Mutations in a minibinder against a LytR/AlgR family response regulator

The target is a LytR/AlgR family response regulator transcription factor from an unclassified Empedobacter.

Target sequence: MSFTLKCILIDDEILGLKYLKMLCEQMEDIEVVKAYVDPELFINEIENLDFDFCILDIEMPKINGLQIANLLKEKPFIFSTAYKEYAVDAFDLDATDYIQKPIKKERLQQAVDKVKKRLQNNFSTPNNFYN

Starting binder sequence: MNKLIRELASLMTMLINPEEAEELSKLFANSDNEADRIFYKAAKELLEEYKKEQGFDAKSATPENLYDYVEKKLKEDYPEVAEIWEKYEEEFLQ

Backbone model:
């Protein structure tokens, strides 16, 4: 199986988003399809995007990450946050993982590994028991 | 303006940690984008000024605690950085 997962990044902090994108590009198992600083643009384009999962900042002005999580339906997502207290019984939205900023590469890899496990459990892949 | 203040405060916090400072340097210090270099330089200068003026305490150097400091310094000492930010931000709103 190809293990390059297609990822969307959404975070209204431009410099932080560029940093996250750089970390993702150091990882062999994900491809960043697009990075959004404007959550409204992501929402307008989501039906036309080919992606496997996304990484969402929770706290964005106009449309927060919790509102976007409701739109993702079956796609896994990882929340990122600057705040410890977001831990998080406040939103029962079925996120695959939650990462505190600043995001570290090893922690990001752990979250991506959880996404891989979730995708394998949700539907068959070529390297799962369906093959 | 609020977004720039938050982002600079966050960069300052990251610059405190040597490992994160190294990664920030790779991305921003030598970026082909001049604005990236300007924001990185501003964050470094703000952190060094903060240390001199406030005495360094890692517990107090959080984005929340740095917000008012950065806001003041941007208005007083770095007004051109805010203008550069506005154009930079517009590039990413397409």
């Amino acid at each position: 199986m190809s293990f390059t997962l297609k990822c969307i990044l959404i975070d209204d902090e431009i410099l932080g988003l560029k940093y996250l994108k750089m970390l993702c590009e150091q990882m062999e198992d994900i491809e960043v399809v697009k990075a959004y600083v404007d959550p409204e643009l992501f929402i307008n384009e989501i039906e036309n995007l080919d992606f496997d999962f996304c990484i969402l900042d929770i706290e964005m002005p106009k449309i927060n990450g919790l509102q976007i999580a409701n739109l993702l339906k079956e796609k896994p997502f990882i929340f990122s946050t600057a705040y410890k207290e977001y831990a998080v019984d406040a939103f029962d939205l079925d996120a695959t993982d939650y990462i505190q900023k600043p995001i570290k590469k090893e922690r990001l890899q752990q979250a991506v590994d959880k996404v891989k496990k979730r995708l394998q459990n949700n539907f068959s892949t070529p390297n799962n028991f369906y093959n | 303006m609020n977004k720039l203040i938050r982002e600079l405060a966050s960069l300052m916090t990251m610059l405190i940690n040597p490992e994160e400072a190294e990664e920030l340097s790779k991305l921003f210090a030598n970026s082909d984008n001049e604005a990236d270099r300007i924001f990185y330089k501003a964050a470094k200068e703000l952190l060094e000024e903060y240390k001199k003026e406030q005495g360094f305490d890692a517990k107090s150097a959080t984005p929340e605690n740095l917000y008012d400091y950065v806001e003041k310094k941007l208005k007083e000492d770095y007004p051109e950085v805010a203008e550069i930010w506005e154009k930079y931000e517009e590039e990413f709103l397409q």

Every structure and every effect on binding described here is a computer prediction, not a measurement.

The first variant is E7F, in helix 1 of the binder. E7 lies against target E13, I14 and L15 and hydrogen bonds to the backbone of I14, L15 and G16, where a target helix begins. The variant ranks far worse than the starting design. The complex cannot be modelled with confidence, so the contacts of F7 are unknown. The first turn of a helix exposes backbone NH groups that a carboxylate can cap, and a phenyl ring probably fails because it cannot take over those bonds.

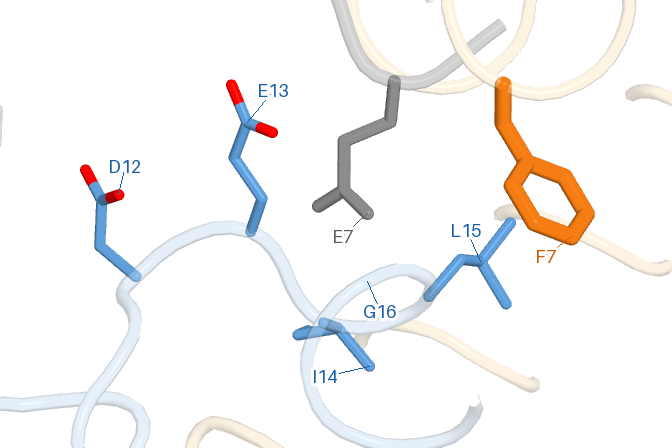
E7F beside target D12 through G16, with the old side chain in gray, the new one in orange and target residues in blue. Only one of the repeated predictions is pictured each time, with dashes for its possible hydrogen bonds; the text counts only contacts that most of the models share.

The next variant combines E7K with L24F, in helix 2, where the leucine touches target Y19. It too ranks far worse than the start. K7 rests against target D12 and E13 and makes none of the glutamate's backbone bonds, while F24 reaches target L15 as well as Y19. Binder E20 also loses target P102, and binder E23 its bond to target Q26. The missing helix cap is a likely cause, though the effect of L24F cannot be separated.

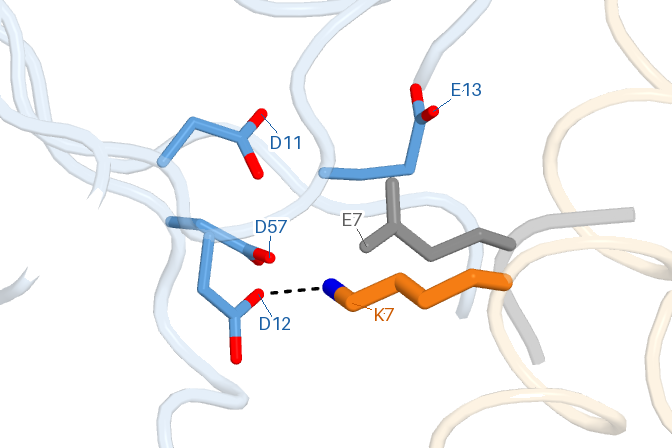
E7K near target D11, D12, E13 and D57, with the old binder laid onto the new pose.

R6K and E89A come together. Binder R6 forms salt bridges with target D12 and E13, and binder E89, in helix 5, lies against target I14. The pair ranks worse than the start. K6 only grazes target E13, and A89 hardly reaches I14. Binder E19 gains a salt bridge with target K104, but the hydrogen bonds to target G16 and Q26 disappear. Both mutations thin out a contact, so either could be responsible.

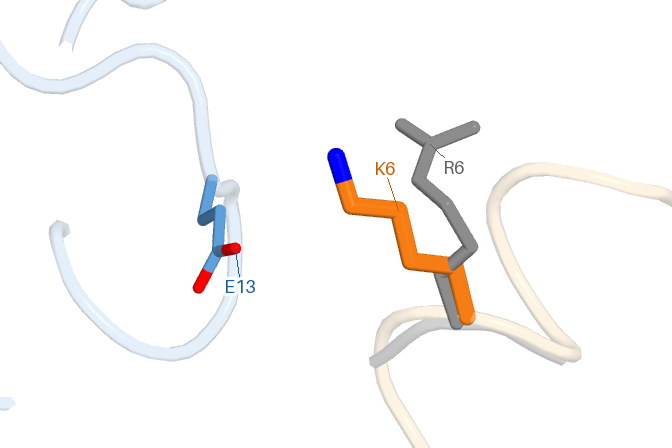
R6K and target E13, with the old binder superimposed on the new pose.

N17D changes the loop after binder helix 1, and A29G accompanies it in helix 2. Neither original residue has a steady contact with the target. This variant ranks better and becomes the best design so far, so both mutations are carried forward. D17 forms a salt bridge with target K104, and binder E20 leaves target P102 to pair with the same lysine. Binder E23 also meets target M22, while G29 makes no steady contact. The new charge pairing is the most plausible explanation, although neither mutation is tried alone.

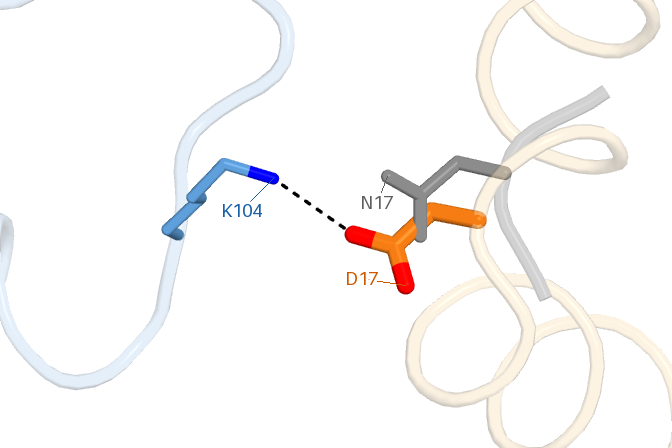
N17D shown with target K104.

On that design, E20V replaces the helix 2 glutamate that now pairs with target K104. The result ranks better, and V20 joins D17 and G29 in the best design so far. The valine nestles against target Y19, P102 and K104. Binder S10 gains a hydrogen bond to target E13 and binder E19 touches target K104, while binder E7 loses its bond to target G16. A tyrosine ring, a proline and the stem of a lysine make a largely nonpolar surface, which probably suits valine, especially with D17 already present to answer the lysine's charge.

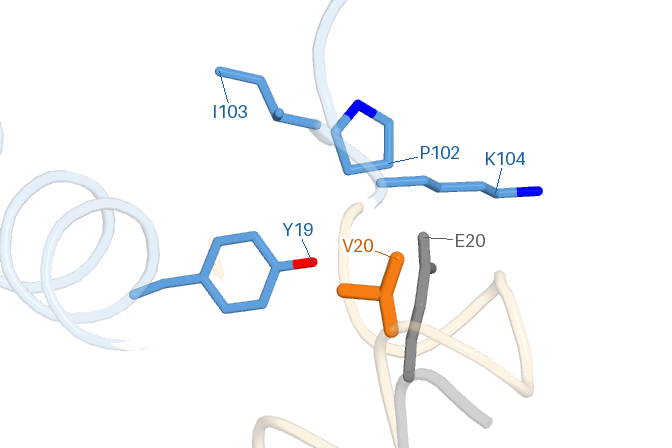
E20V among target Y19, P102, I103 and K104.

T13Q alters a helix 1 threonine with no lasting target contact. The ranking is essentially unchanged from the best design so far, and the mutation is not kept. Q13 finds no steady partner either, which likely explains the result, and an added contact between binder R6 and target E13 makes no evident difference.

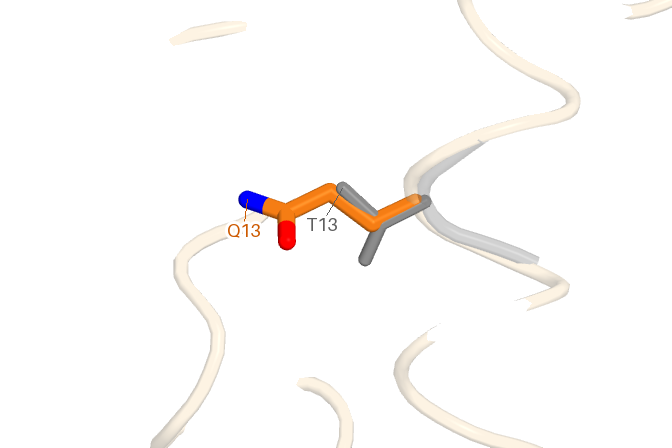
T13Q, with no target residue near enough to draw.

V20N puts a polar side chain of similar size in place of the valine that touches target Y19, P102 and K104. It ranks worse, so valine stays. N20 touches and hydrogen bonds to Y19 but no longer reaches P102 or K104, and binder E19 also loses K104. With valine ahead of both glutamate and asparagine, this site appears to reward nonpolar coverage more than an individual polar bond.

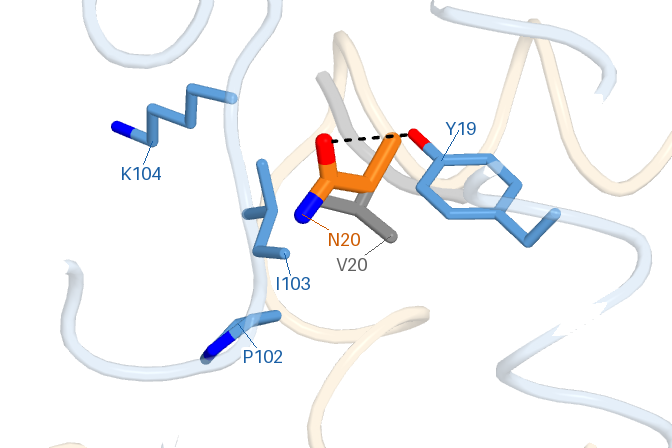
V20N with target Y19, P102, I103 and K104.

T13Q is next paired with A35I, in binder helix 3. Neither original residue steadily touches the target. Against the best design so far, the pair ranks worse. The new side chains make no steady contact either, but binder F39 and W85 both lose target L15. Since T13Q alone is neutral, A35I is the likely cause. The bulkier, branched isoleucine may disturb the binder packing that holds those aromatic rings in place.

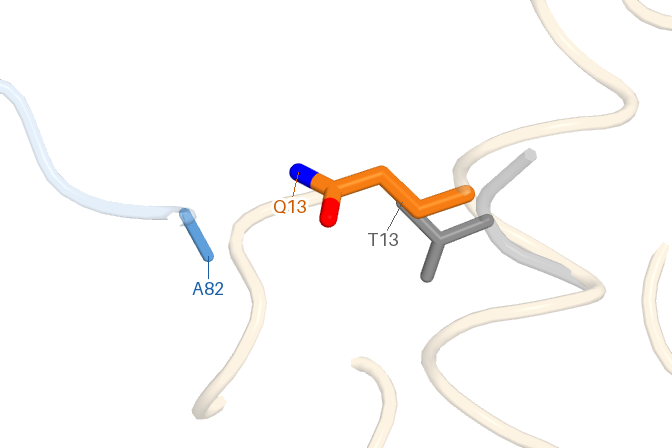
T13Q, from the variant that includes A35I, with target A82.

E7K is now made alone. In the best design so far, E7 touches target E13, I14 and L15 and bonds to the backbone of the last two, with its charge close to the like charge of E13. The variant ranks far worse. K7 makes a salt bridge with target E13 and a hydrogen bond to the backbone of target D12, but abandons I14 and L15. Binder S10 and E23 lose their hydrogen bonds too. Turning a repulsion into a salt bridge seems poor compensation for uncapping the helix, a reading that fits all three variants at this position.

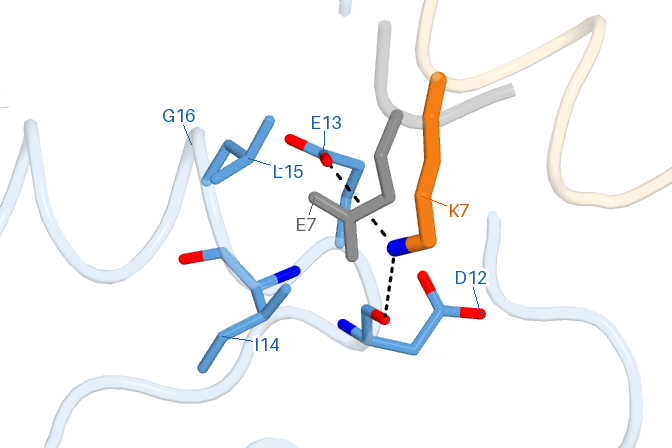
E7K alongside target D12, E13, I14, L15 and G16.

K3Q changes a lysine near the start of binder helix 1 that only brushes target D12. It ranks level with the best design so far and is set aside. Q3 hydrogen bonds to the backbone of D12, and binder M14 picks up target P102. A bond at the rim of an interface competes with water, which may be why this one adds so little.

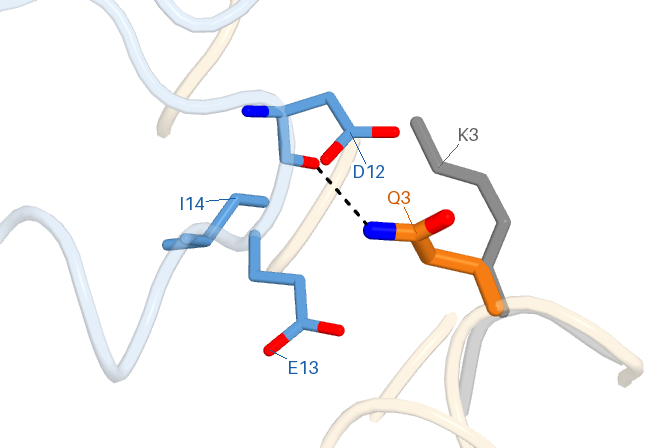
K3Q near target D12, E13 and I14.

In binder helix 3, K41N replaces a lysine that has no steady partner on the target. The ranking stays about the same, and the lysine is retained. N41 has no such partner either, so the position is probably too far from the interface for this exchange to matter.

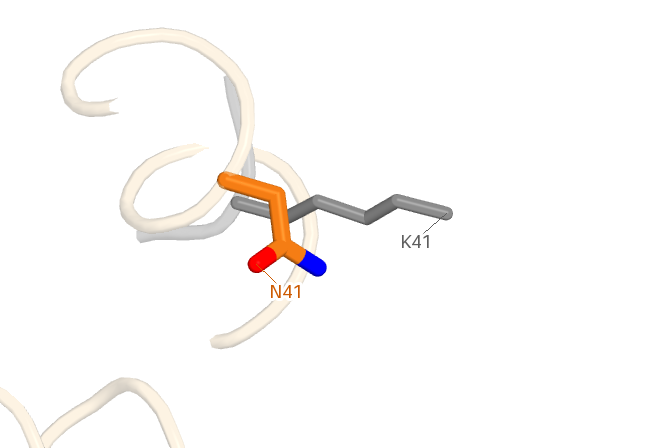
K41N, with no target residue within drawing range.

L11M and E23L are tried together. Binder L11, in helix 1, scarcely reaches target L15, while binder E23, in helix 2, lies on target M22 and hydrogen bonds to Q26. The variant ranks neither better nor worse, and is not carried forward. M11 makes fuller contact with L15, and binder L23 touches target Y19 and M22. The Q26 bond is gone, as is the contact of binder L27 with target K18, so gains and losses may roughly cancel.

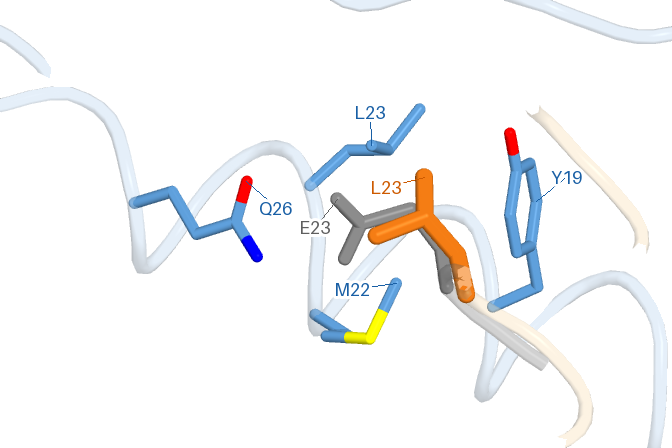
Binder mutation E23L facing target Y19, M22, L23 and Q26.

L8M and T13Q both alter helix 1 residues that lack steady target contacts. Together they rank on a par with the best design so far, which remains as it is. Neither new side chain engages the target, though binder M14 gains target P102. Methionine probably serves as a conservative substitute for leucine here.

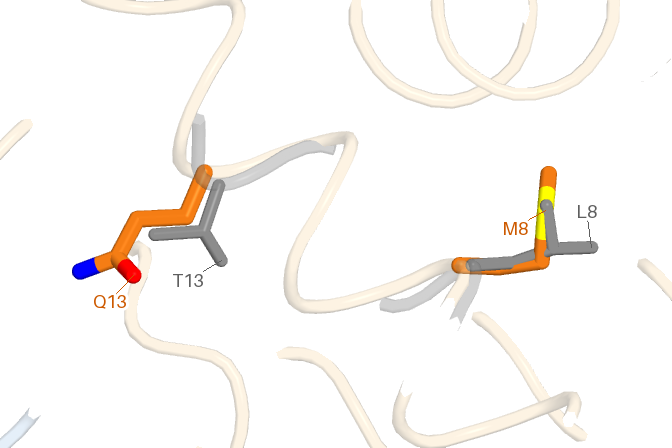
L8M and T13Q, with no target residue close enough to show.

K44L, in binder helix 3, comes with A58P, in a loop. Neither original residue has a steady hold on the target. The ranking hardly moves, and neither mutation is kept. No contact is gained or lost, suggesting that the binder absorbs both changes without altering its binding face.

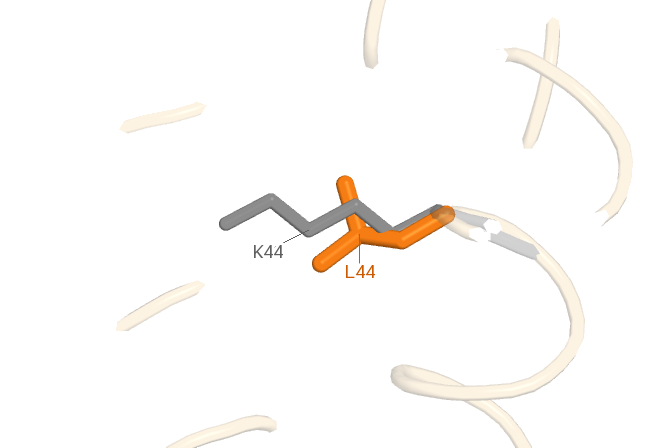
K44L, with no target residue in close range.

Another variant joins T13Q, at the threonine with no steady contact, to E23L, at the glutamate that meets target M22 and Q26. It ranks about the same as the best design so far and is dropped. Q13 skims target A82, and binder L23 again exchanges the Q26 bond for contact with target Y19 while keeping M22. Two neutral variants containing E23L suggest that this hydrogen bond is replaceable.

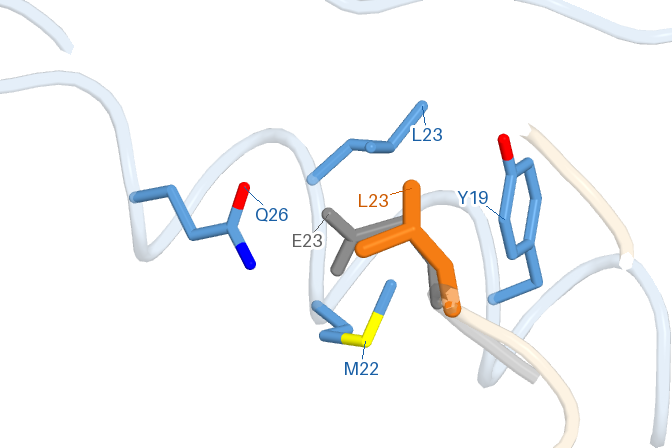
Binder mutation E23L, from the variant that includes T13Q, with target Y19, M22, L23 and Q26.

K3Q is then combined with D36E. Binder K3 lightly touches target D12, and binder D36, in helix 3, forms a salt bridge with target K18. There is no real change in rank, and neither is adopted. Q3 again bonds to the D12 backbone, and E36 preserves the salt bridge. The flexible target lysine can apparently accommodate an acid of either length.

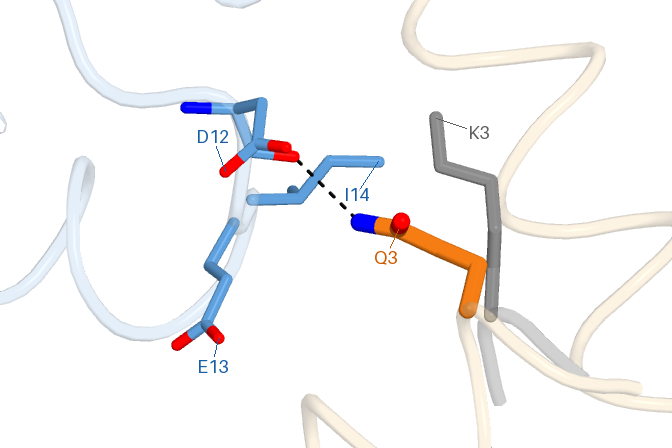
K3Q, from the variant that includes D36E, with target D12, E13 and I14.

R6K is made alone, replacing an arginine whose salt bridge in the best design so far is with target E13. The two designs rank about equally, and arginine stays. K6 makes only glancing contact with E13, so that bridge seems dispensable here. This casts suspicion on E89A in the earlier pair, but does not settle the matter, because in the starting design R6 also pairs with target D12.

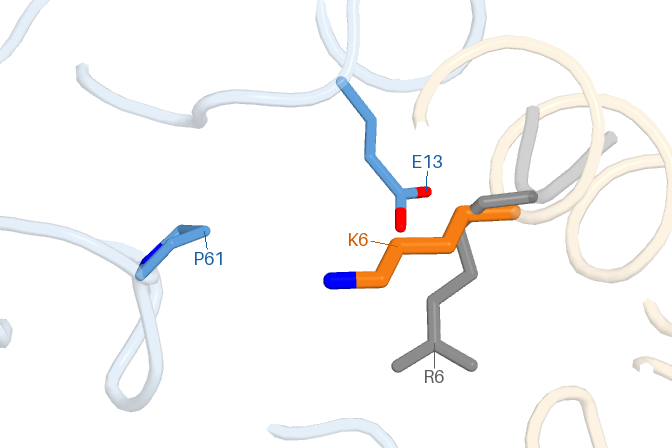
R6K near target E13 and P61.

E19Q, in binder helix 2, is paired with F39W, in helix 3. The glutamate lies against target K104 and the phenylalanine against target L15. This variant ranks worse than the best design so far. Both new residues keep the same partners, so the contacts do not explain the drop. Less negative charge near K104 and crowding by the larger ring are both possibilities.

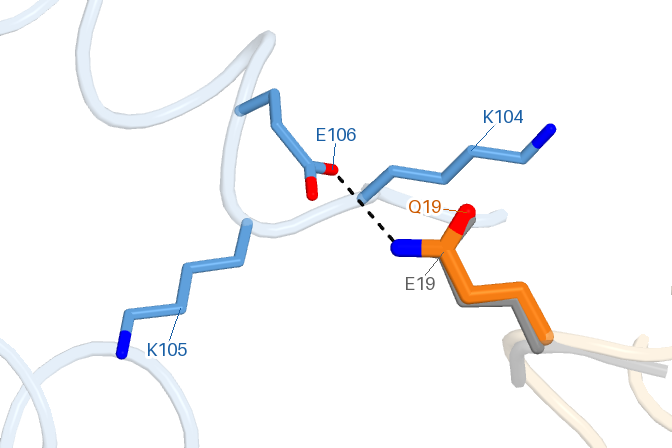
E19Q beside target K104, K105 and E106.

The best design overall carries N17D, E20V and A29G. It ranks far better than the start, and its interface is predicted with confidence.

Final binder sequence: MNKLIRELASLMTMLIDPEVAEELSKLFGNSDNEADRIFYKAAKELLEEYKKEQGFDAKSATPENLYDYVEKKLKEDYPEVAEIWEKYEEEFLQ

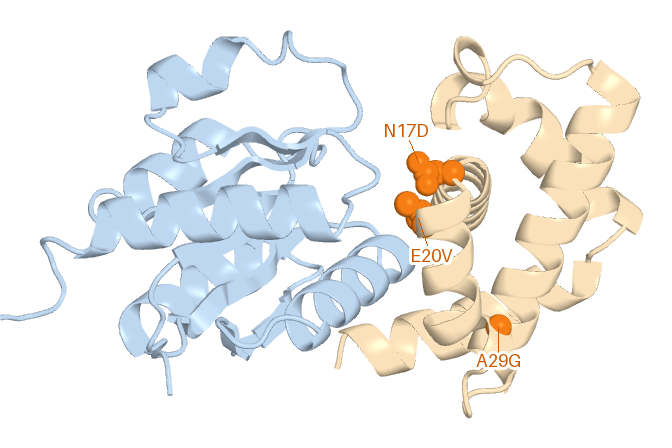
The whole final complex, with the target in pale blue, the binder in pale orange and the mutated positions N17D, E20V and A29G as orange spheres.

The predictions favor, above all, a glutamate at binder position 7 that caps the target helix at I14 and L15, even with target E13 close by. They also favor a compact nonpolar residue at position 20, such as valine, against target Y19, P102 and K104. An acid at position 17 to pair with K104 looks helpful, though its evidence is shared with A29G.

Around these sites, the favored design keeps a broad hydrophobic face. Binder F28, F39, W85, Y88 and F92 cover target I14 and L15, while binder M14, L24 and L27 cover target Y19. Most of these are never mutated, so their importance is inferred from the modelled structure. Target K18 appears to accept either acid at binder position 36, and binder positions 3, 6, 13 and 23 tolerate the substitutions tried on the final design, with no sign of benefit.

The predictions argue against phenylalanine or lysine at binder position 7, glutamate or asparagine at 20, and probably extra bulk at 35, even though that residue makes no steady target contact. The pairs R6K with E89A and E19Q with F39W also deserve caution. On this target, a new salt bridge or hydrogen bond does not improve predicted binding when it costs the helix cap or the nonpolar fit at P102.